# Tuning an antibody against a nitrite reductase small subunit

The starting design is an antibody Fv that sits against strands and loops of the assimilatory nitrite reductase [NAD(P)H] small subunit from Planctomycetota.

Target: MSEFETVGKVSDFEENVGQAHPVNGRMVAVFMRNGEFSAIDDLCPHMGASLAEGHVEEDTVTCPWHAWRFCIKDGTWEDNPRVKVDSFEVRVVGEDVQVRVND

Starting design: VH: QVQLVQSGAEVKKPGASVKVSCKASGYRFKVHDIHWVRQAPGQGLEWMGTINTRRGTTNYAQKFQGRVSMTRDTSTSTVYMELSSLRYEDTAVYYCARGFSYIELSTGEEINLGSDYWGQGTLVTVSS VL: QSVLTQPASVSGSPGQSITISCTGTSSDVRILNYVSWYQQHPGKAPKLMIYEVSKRASGVSSRFSGSKSGNTASLTISGLQAEDEADYYCFSYVNDTVNVFGGGTKLTVL

A model of the two together, with the target as the first chain:
Amino acid sequence: MSEFETVGKVSDFEENVGQAHPVNGRMVAVFMRNGEFSAIDDLCPHMGASLAEGHVEEDTVTCPWHAWRFCIKDGTWEDNPRVKVDSFEVRVVGEDVQVRVND
Amino acid sequence: QVQLVQSGAEVKKPGASVKVSCKASGYRFKVHDIHWVRQAPGQGLEWMGTINTRRGTTNYAQKFQGRVSMTRDTSTSTVYMELSSLRYEDTAVYYCARGFSYIELSTGEEINLGSDYWGQGTLVTVSS
Amino acid sequence: QSVLTQPASVSGSPGQSITISCTGTSSDVRILNYVSWYQQHPGKAPKLMIYEVSKRASGVSSRFSGSKSGNTASLTISGLQAEDEADYYCFSYVNDTVNVFGGGTKLTVL
Repeated sequence: MSEFETVGKVSDFEENVGQAHPVNGRMVAVFMRNGEFSAIDDLCPHMGASLAEGHVEEDTVTCPWHAWRFCIKDGTWEDNPRVKVDSFEVRVVGEDVQVRVND
Repeated sequence: QVQLVQSGAEVKKPGASVKVSCKASGYRFKVHDIHWVRQAPGQGLEWMGTINTRRGTTNYAQKFQGRVSMTRDTSTSTVYMELSSLRYEDTAVYYCARGFSYIELSTGEEINLGSDYWGQGTLVTVSS
Repeated sequence: QSVLTQPASVSGSPGQSITISCTGTSSDVRILNYVSWYQQHPGKAPKLMIYEVSKRASGVSSRFSGSKSGNTASLTISGLQAEDEADYYCFSYVNDTVNVFGGGTKLTVL
């Protein structure tokens, strides 16, 4: 089981604004909503757009290129939940936002 | 700078209730849970319960179930702990403490990893 | 009878290393996976020293270290100093209604 890695301070994150961070060899999109952090694979499976750059509304992010919508908590595609991106464990320790990406 | 500032000392009679406040500042209130811990004179620390400041949900130690109520007001960044049916053995210093935890994906459990900032404590004395 | 057992007191001389133990019941292997340690000086609120068994809290001297083996977690203080004289508590998450402190250990620096 891999270690949690710090991706930033709580104060670095804005409501509904994603950030992409490298963690254990993968790019991870990190979101904050209503004090809750979520982490999913940053790579949109359609054409590889950055999901961190997408528009967040409620608990979904809209891919900026072709408007596919994914749940930021579990990575599922809204139109067909059998299609998903990976989701990752995220926690806050002190002021640090930490993400774990397992091998 | 993170601070937790608690309401002042109280003297209560057996059978009464007490409500202690804890105002948080210097951080995003909804990001961290708040725990309540008490310490009777000359005794050790005793966990009473936890409130999730984002959702307002609570988990209480079994010893206090039915007598304790924890609430929060997000507009003032304040949590409250109310203990009813007070007894002499409830005489203690009551602390609020900022916790860090995470939800373990496989179990759904909210794991309490510890508390990094503590209020100054509120002495509650129960006497006739 | 506490779920986490600590010695009532330990003592050491300045410059020495000491270890404070925190022993759980033998049947609950999860009880020590999330151990944190707190220092409390008289009249003061507790201060977090160690969390998640061995991780040092921000601003805590490297003289403090944590470990576990079997059903026992340990806090080790090296290079003992007068200001280390305090009460020390272990704490662990067991489940959402069972979070438990050890009984506390009074450390005396002679």

All structures and outcomes here are computed predictions, untested by experiment. Numbering is sequential along each chain. Binder residues are marked heavy or light, and the rest belong to the target.

Heavy Val31 rests against Val10, Gly35, Phe37 and Val92, while heavy Phe100 and light Tyr51 meet Val93. Salt bridges join heavy Arg54 to Glu36, heavy Arg98 to Glu95, and light Glu52 to Arg91. Each variant is built on and compared with the running best, initially this design.

## Glutamate in place of heavy Arg54, leucine in place of heavy Arg98

Q: Is this variant expected to keep, gain or lose binding?

A: It is likely to lose a great deal. Both arginines pair with target glutamates, and no reliable pose emerges without them. Removing those bridges and putting a negative charge beside Glu36 could each contribute.

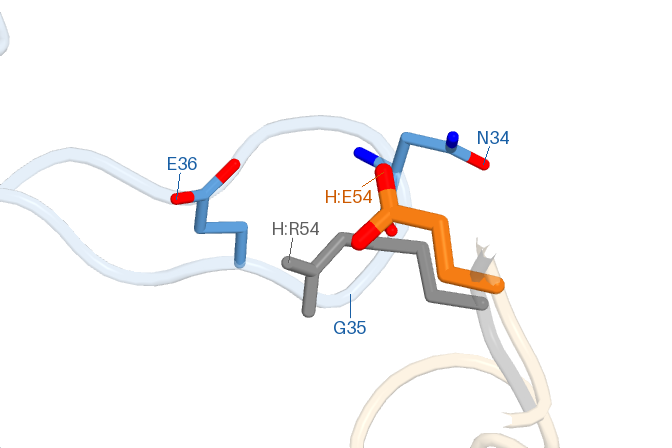
Glutamate in place of heavy Arg54, overlaid on the earlier pose near Asn34 and Glu36, with the old side chain gray, the new orange and the target blue. These views use one predicted model apiece and draw its polar contacts as dashes; a bond that most other predictions lack is treated as absent in the text.

## Phenylalanine in place of heavy Val31, serine in place of heavy His32

Q: True or false: these mutations would cost some binding.

A: True, with a large predicted loss. The valine occupies a mostly hydrophobic patch, and the histidine hydrogen-bonds to the Gly94 backbone. Phenylalanine may crowd the patch or serine may fall short, but the variant's placement is uncertain.

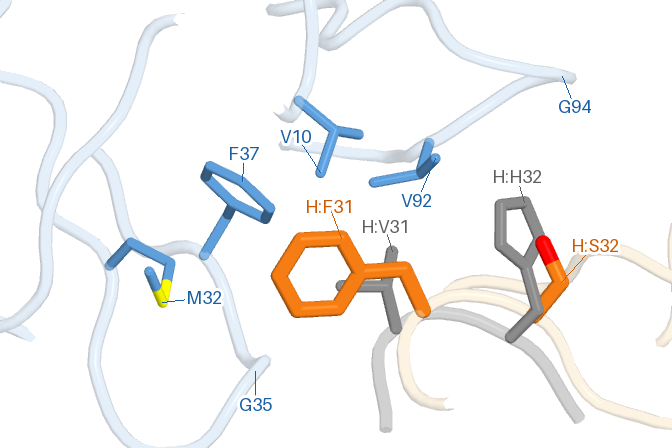
Phenylalanine and serine in place of heavy Val31 and His32, near Val10, Phe37, Val92 and Gly94.

## Lysine in place of heavy Arg55, leucine in place of heavy Ser101

Q: Rate this pair as positive, negative or null for affinity.

A: Strongly negative, the prediction says. The arginine lies near the similarly charged Lys73, and the serine only grazes Arg91 and Val92. These slight contacts do not explain why the variant has no dependable pose.

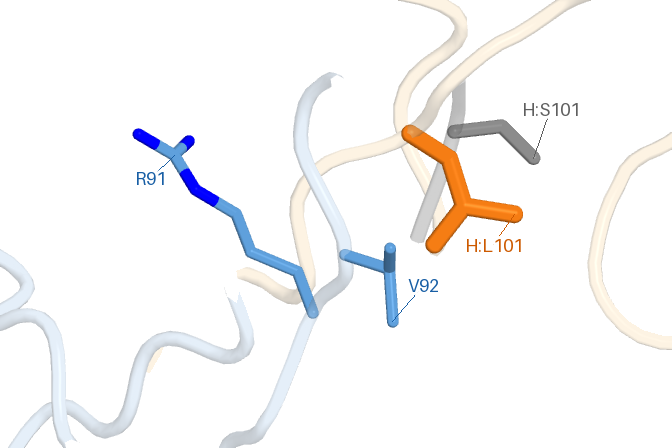
Leucine in place of heavy Ser101, overlaid on the earlier pose near Arg91 and Val92.

## Tyrosine in place of heavy Arg54, aspartate in place of heavy Tyr102

Q: Assume both are introduced. Is binding predicted to drop?

A: Yes, sharply. The arginine bridges to Glu36, and the original tyrosine lies against Arg91. Losing either contact could account for the variant's unsettled placement.

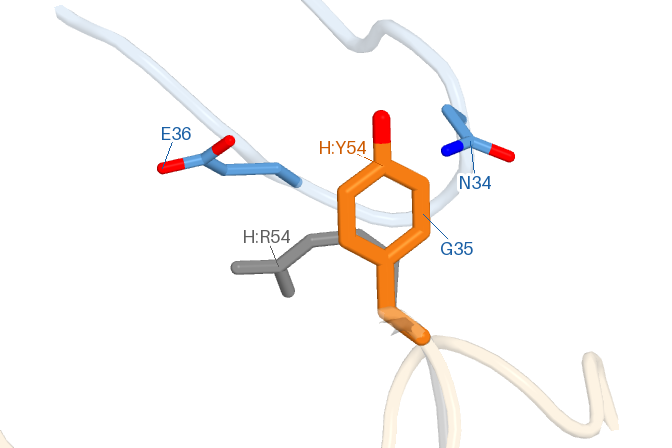
Tyrosine in place of heavy Arg54, overlaid on the earlier pose near Asn34 and Glu36.

## Glycine in place of heavy Leu105

Q: Should we expect this variant to keep, gain or lose binding?

A: It is predicted to gain, and becomes the running best. The leucine's packing against Phe88 and Glu89 disappears, but its backbone hydrogen bond to Glu89 survives. Glycine's flexibility may let the CDR-H3 loop settle more comfortably around that bond.

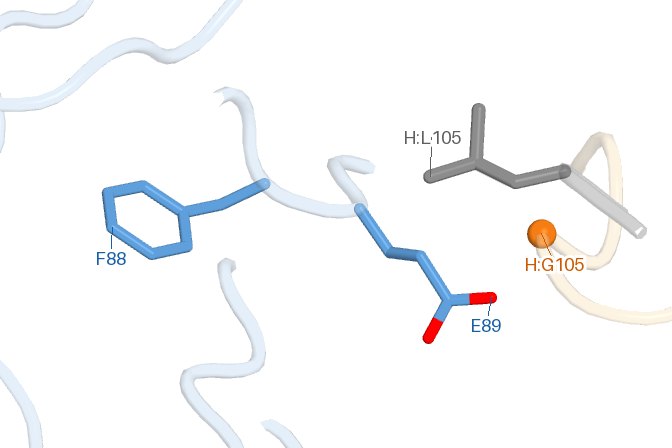
Glycine in place of heavy Leu105, near Phe88 and Glu89.

## Tryptophan in place of heavy Phe100, glutamine in place of heavy Ser101

Q: True or false: this pair would weaken binding.

A: True, and the computed loss is large. The phenylalanine rests on Val93, while the serine hardly reaches the target. Enlarging both may disturb the loop in this setting, though there is no trustworthy pose to show how.

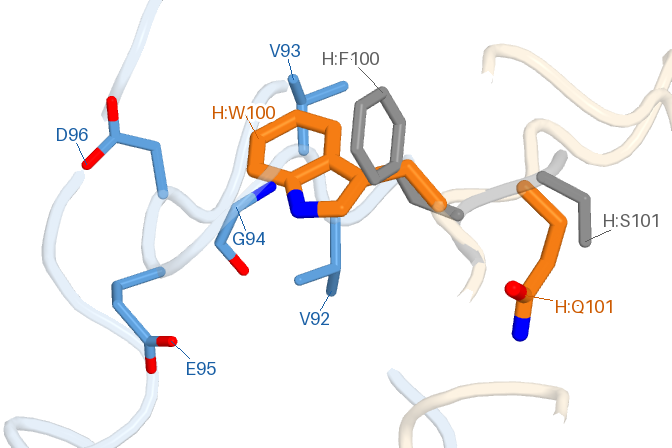
Tryptophan and glutamine in place of heavy Phe100 and Ser101, overlaid on the earlier pose near Val92, Val93 and Gly94.

## Glutamine in place of heavy Tyr102

Q: Is this mutation positive, negative or null for affinity?

A: It is expected to be very negative. In the running best, the tyrosine lies against Phe4 and Arg91, and with glutamine the binder cannot be placed reliably. This lone mutation suggests that the broad aromatic face matters.

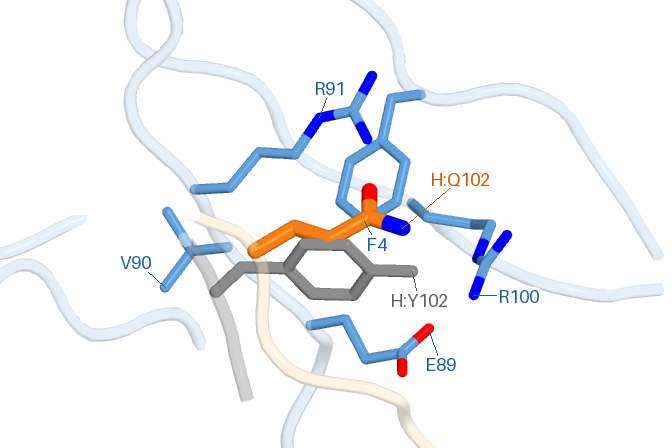
Glutamine in place of heavy Tyr102, overlaid on the earlier pose near Phe4 and Arg91.

## Asparagine in place of both heavy Lys30 and heavy Arg54

Q: Suppose both are made. Is binding predicted to fall?

A: No, it is predicted to stay about level. Heavy position 30 loses its hydrogen bond to Asn34, and heavy Val31 leaves Phe37. However, heavy Asn54 hydrogen-bonds to Glu36 and the Asn34 backbone, while heavy Arg55 takes over the Glu36 salt bridge. The exchanges appear to cancel, and neither mutation is kept.

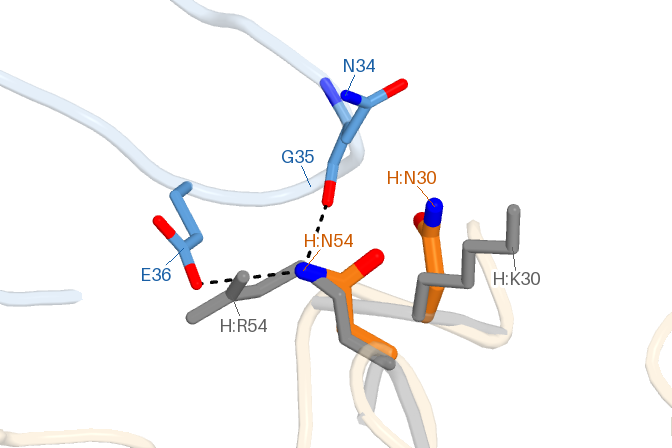
Asparagines in place of heavy Lys30 and Arg54, near Asn34, Gly35 and Glu36.

## Threonine in place of heavy His32, tyrosine in place of heavy Arg98

Q: Would this variant keep, gain or lose binding?

A: It is predicted to lose heavily. Neither new residue holds steadily to the target, so the links to Gly94 and Glu95 vanish. Heavy Arg28 and heavy Lys30 also lose their contacts, and new packing of heavy Tyr27 against Val10 apparently cannot compensate.

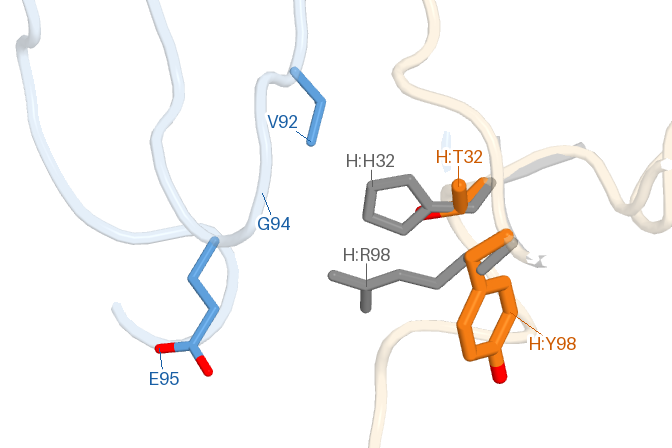
Threonine and tyrosine in place of heavy His32 and Arg98, near Gly94 and Glu95.

## Glutamine in place of both heavy His32 and heavy Ser101

Q: True or false: these mutations would sacrifice some binding.

A: False; modelled binding improves, and both join the running best. Heavy Gln32 keeps the Gly94 backbone bond and leans on Val92. Heavy Gln101 also meets Val92, adding a hydrogen bond between their backbones, and heavy Arg28 gains one to the Ser11 backbone. Glutamine's reach plausibly helps, though neither mutation can be credited alone.

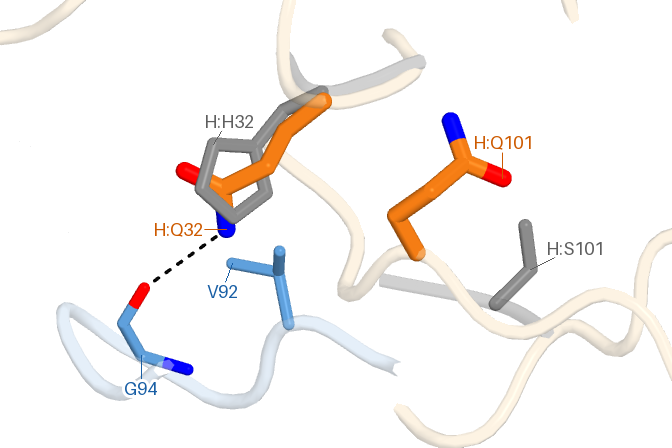
Glutamines in place of heavy His32 and Ser101, near Val92 and Gly94.

## Leucine in place of heavy Gln101, tyrosine in place of heavy Leu113

Q: Rate the effect on affinity: positive, negative or null?

A: Severely negative, by prediction. The glutamine holds Val92, the original leucine touches Arg91, and their replacements yield no clear pose. Leucine at heavy position 101 again accompanies a loss, but tyrosine's bulk could also be responsible.

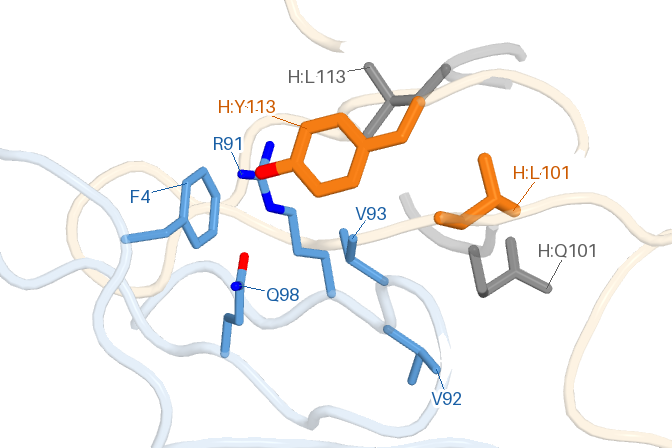
Leucine and tyrosine in place of heavy Gln101 and Leu113, overlaid on the earlier pose near Arg91 and Val92.

## Arginine in place of light Tyr51

Q: Assume this mutation is introduced. Should binding drop?

A: Yes, a steep drop is predicted. This framework tyrosine covers Val93, whereas arginine finds no lasting contact and the binder sits differently. A flexible, charged side chain probably suits that hydrophobic spot poorly.

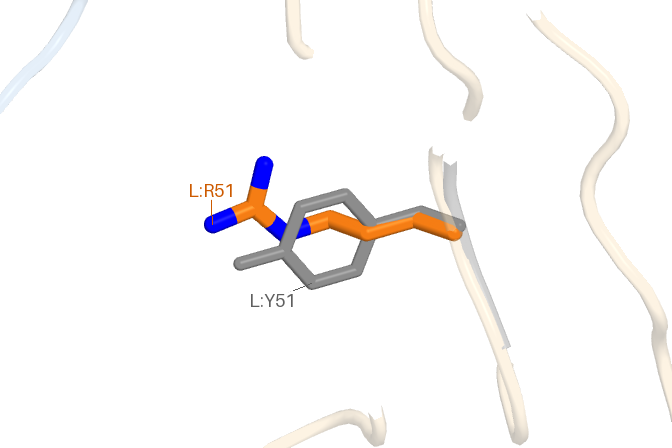
Arginine in place of light Tyr51, with the old binder overlaid on the new pose and no target residue near enough to draw.

## Glutamine in place of heavy Glu104, serine in place of light Tyr51

Q: Is binding likely to be kept, gained or lost?

A: Lost, by a wide computed margin. The glutamate merely brushes Glu89, so removing the tyrosine ring from Val93 seems the likelier cause. With paired mutations and no firm pose, that remains an inference.

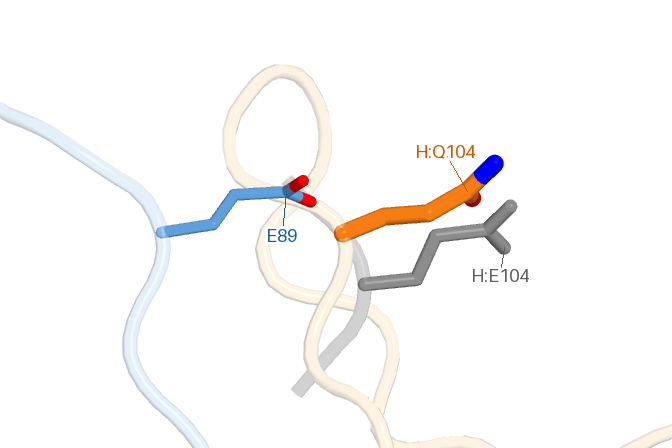
Glutamine in place of heavy Glu104, overlaid on the earlier pose near Glu89.

## Serine in place of heavy Arg98, threonine in place of heavy Phe100

Q: True or false: this pair would reduce binding.

A: True; predicted binding is far weaker. The arginine pairs with Glu95, and the phenylalanine covers Val93 and Gly94. Short, neutral side chains probably do neither job, and no convincing pose emerges.

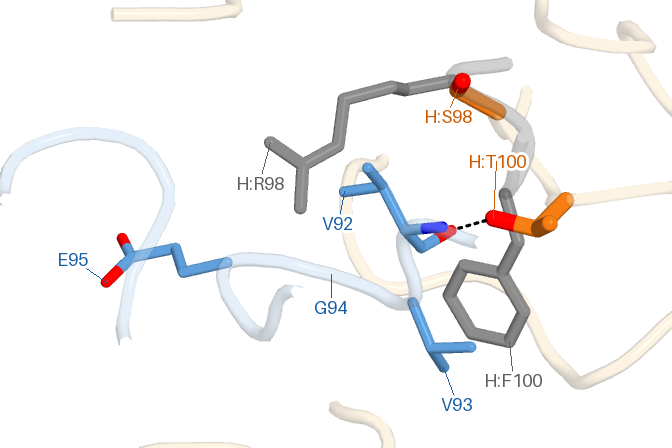
Serine and threonine in place of heavy Arg98 and Phe100, near Val93, Gly94 and Glu95.

## Leucine in place of heavy Lys30, tryptophan in place of heavy Phe100

Q: Rate these mutations as positive, negative or null for affinity.

A: Positive, the prediction says, and both are kept. Tryptophan's larger ring spans Val92 as well as Val93 and Gly94, while leucine gives up the Asn34 hydrogen bond. Heavy Gln101 bonds to the Gly35 backbone, and heavy Arg55 bridges to Glu36, though it nears Lys73. Contacts from heavy Arg28 to Ser11, heavy Gln32 to Val92 and heavy Arg54 to Asn34 lapse.

The same tryptophan and neighboring glutamine fare badly in the earlier variant lacking heavy Leu30 and heavy Gln32, so their value seems to depend on CDR-H1.

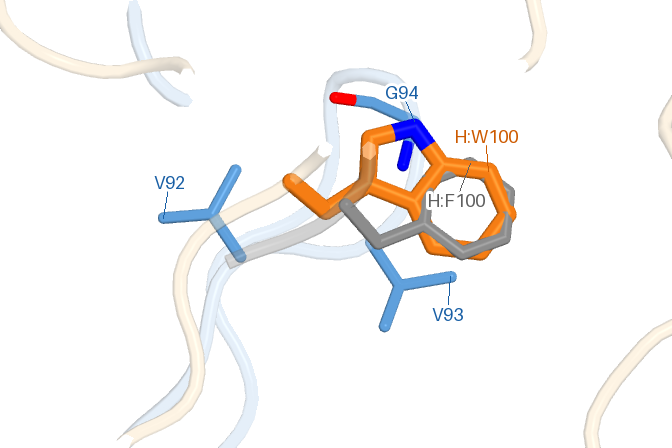
Tryptophan in place of heavy Phe100, near Val92, Val93 and Gly94.

## What this target wants

The overall best carries heavy Leu30, Gln32, Trp100, Gln101 and Gly105. It is predicted to bind far better than the start, with a confidently modelled interface.

Final design: VH: QVQLVQSGAEVKKPGASVKVSCKASGYRFLVQDIHWVRQAPGQGLEWMGTINTRRGTTNYAQKFQGRVSMTRDTSTSTVYMELSSLRYEDTAVYYCARGWQYIEGSTGEEINLGSDYWGQGTLVTVSS VL: QSVLTQPASVSGSPGQSITISCTGTSSDVRILNYVSWYQQHPGKAPKLMIYEVSKRASGVSSRFSGSKSGNTASLTISGLQAEDEADYYCFSYVNDTVNVFGGGTKLTVL

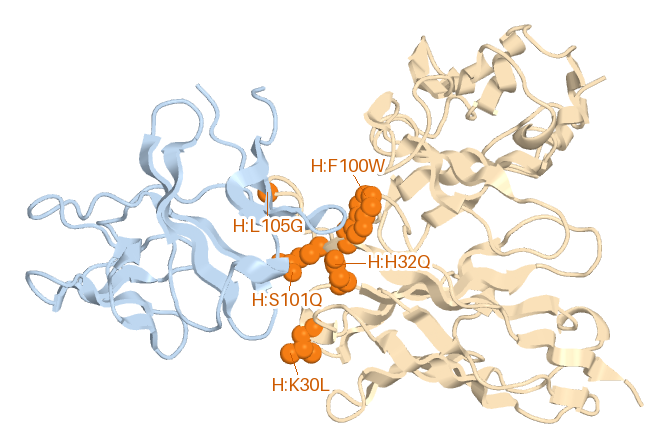
The final complex, with the target pale blue, the binder pale orange and the mutated side chains as orange spheres.

The predictions favor covering the target from Glu89 to Glu95. They prefer aromatic rings at heavy 100 and light 51 around Val93, and at heavy 102 against Phe4 and Arg91. The best design also uses glutamines at heavy 32 and 101 to bond with the target's backbone, glycine at heavy 105, and aliphatic side chains at heavy 31 and 113. Heavy Arg98 and light Glu52 complement Glu95 and Arg91, while an arginine at either heavy 54 or 55 can serve Glu36.

The clearest predicted hazards are glutamine in place of heavy Tyr102 and arginine in place of light Tyr51. Removing heavy Arg98, shrinking heavy 100, enlarging heavy 31 or 113, and placing leucine at heavy 101 also look unfavorable, although that evidence comes only from paired mutations.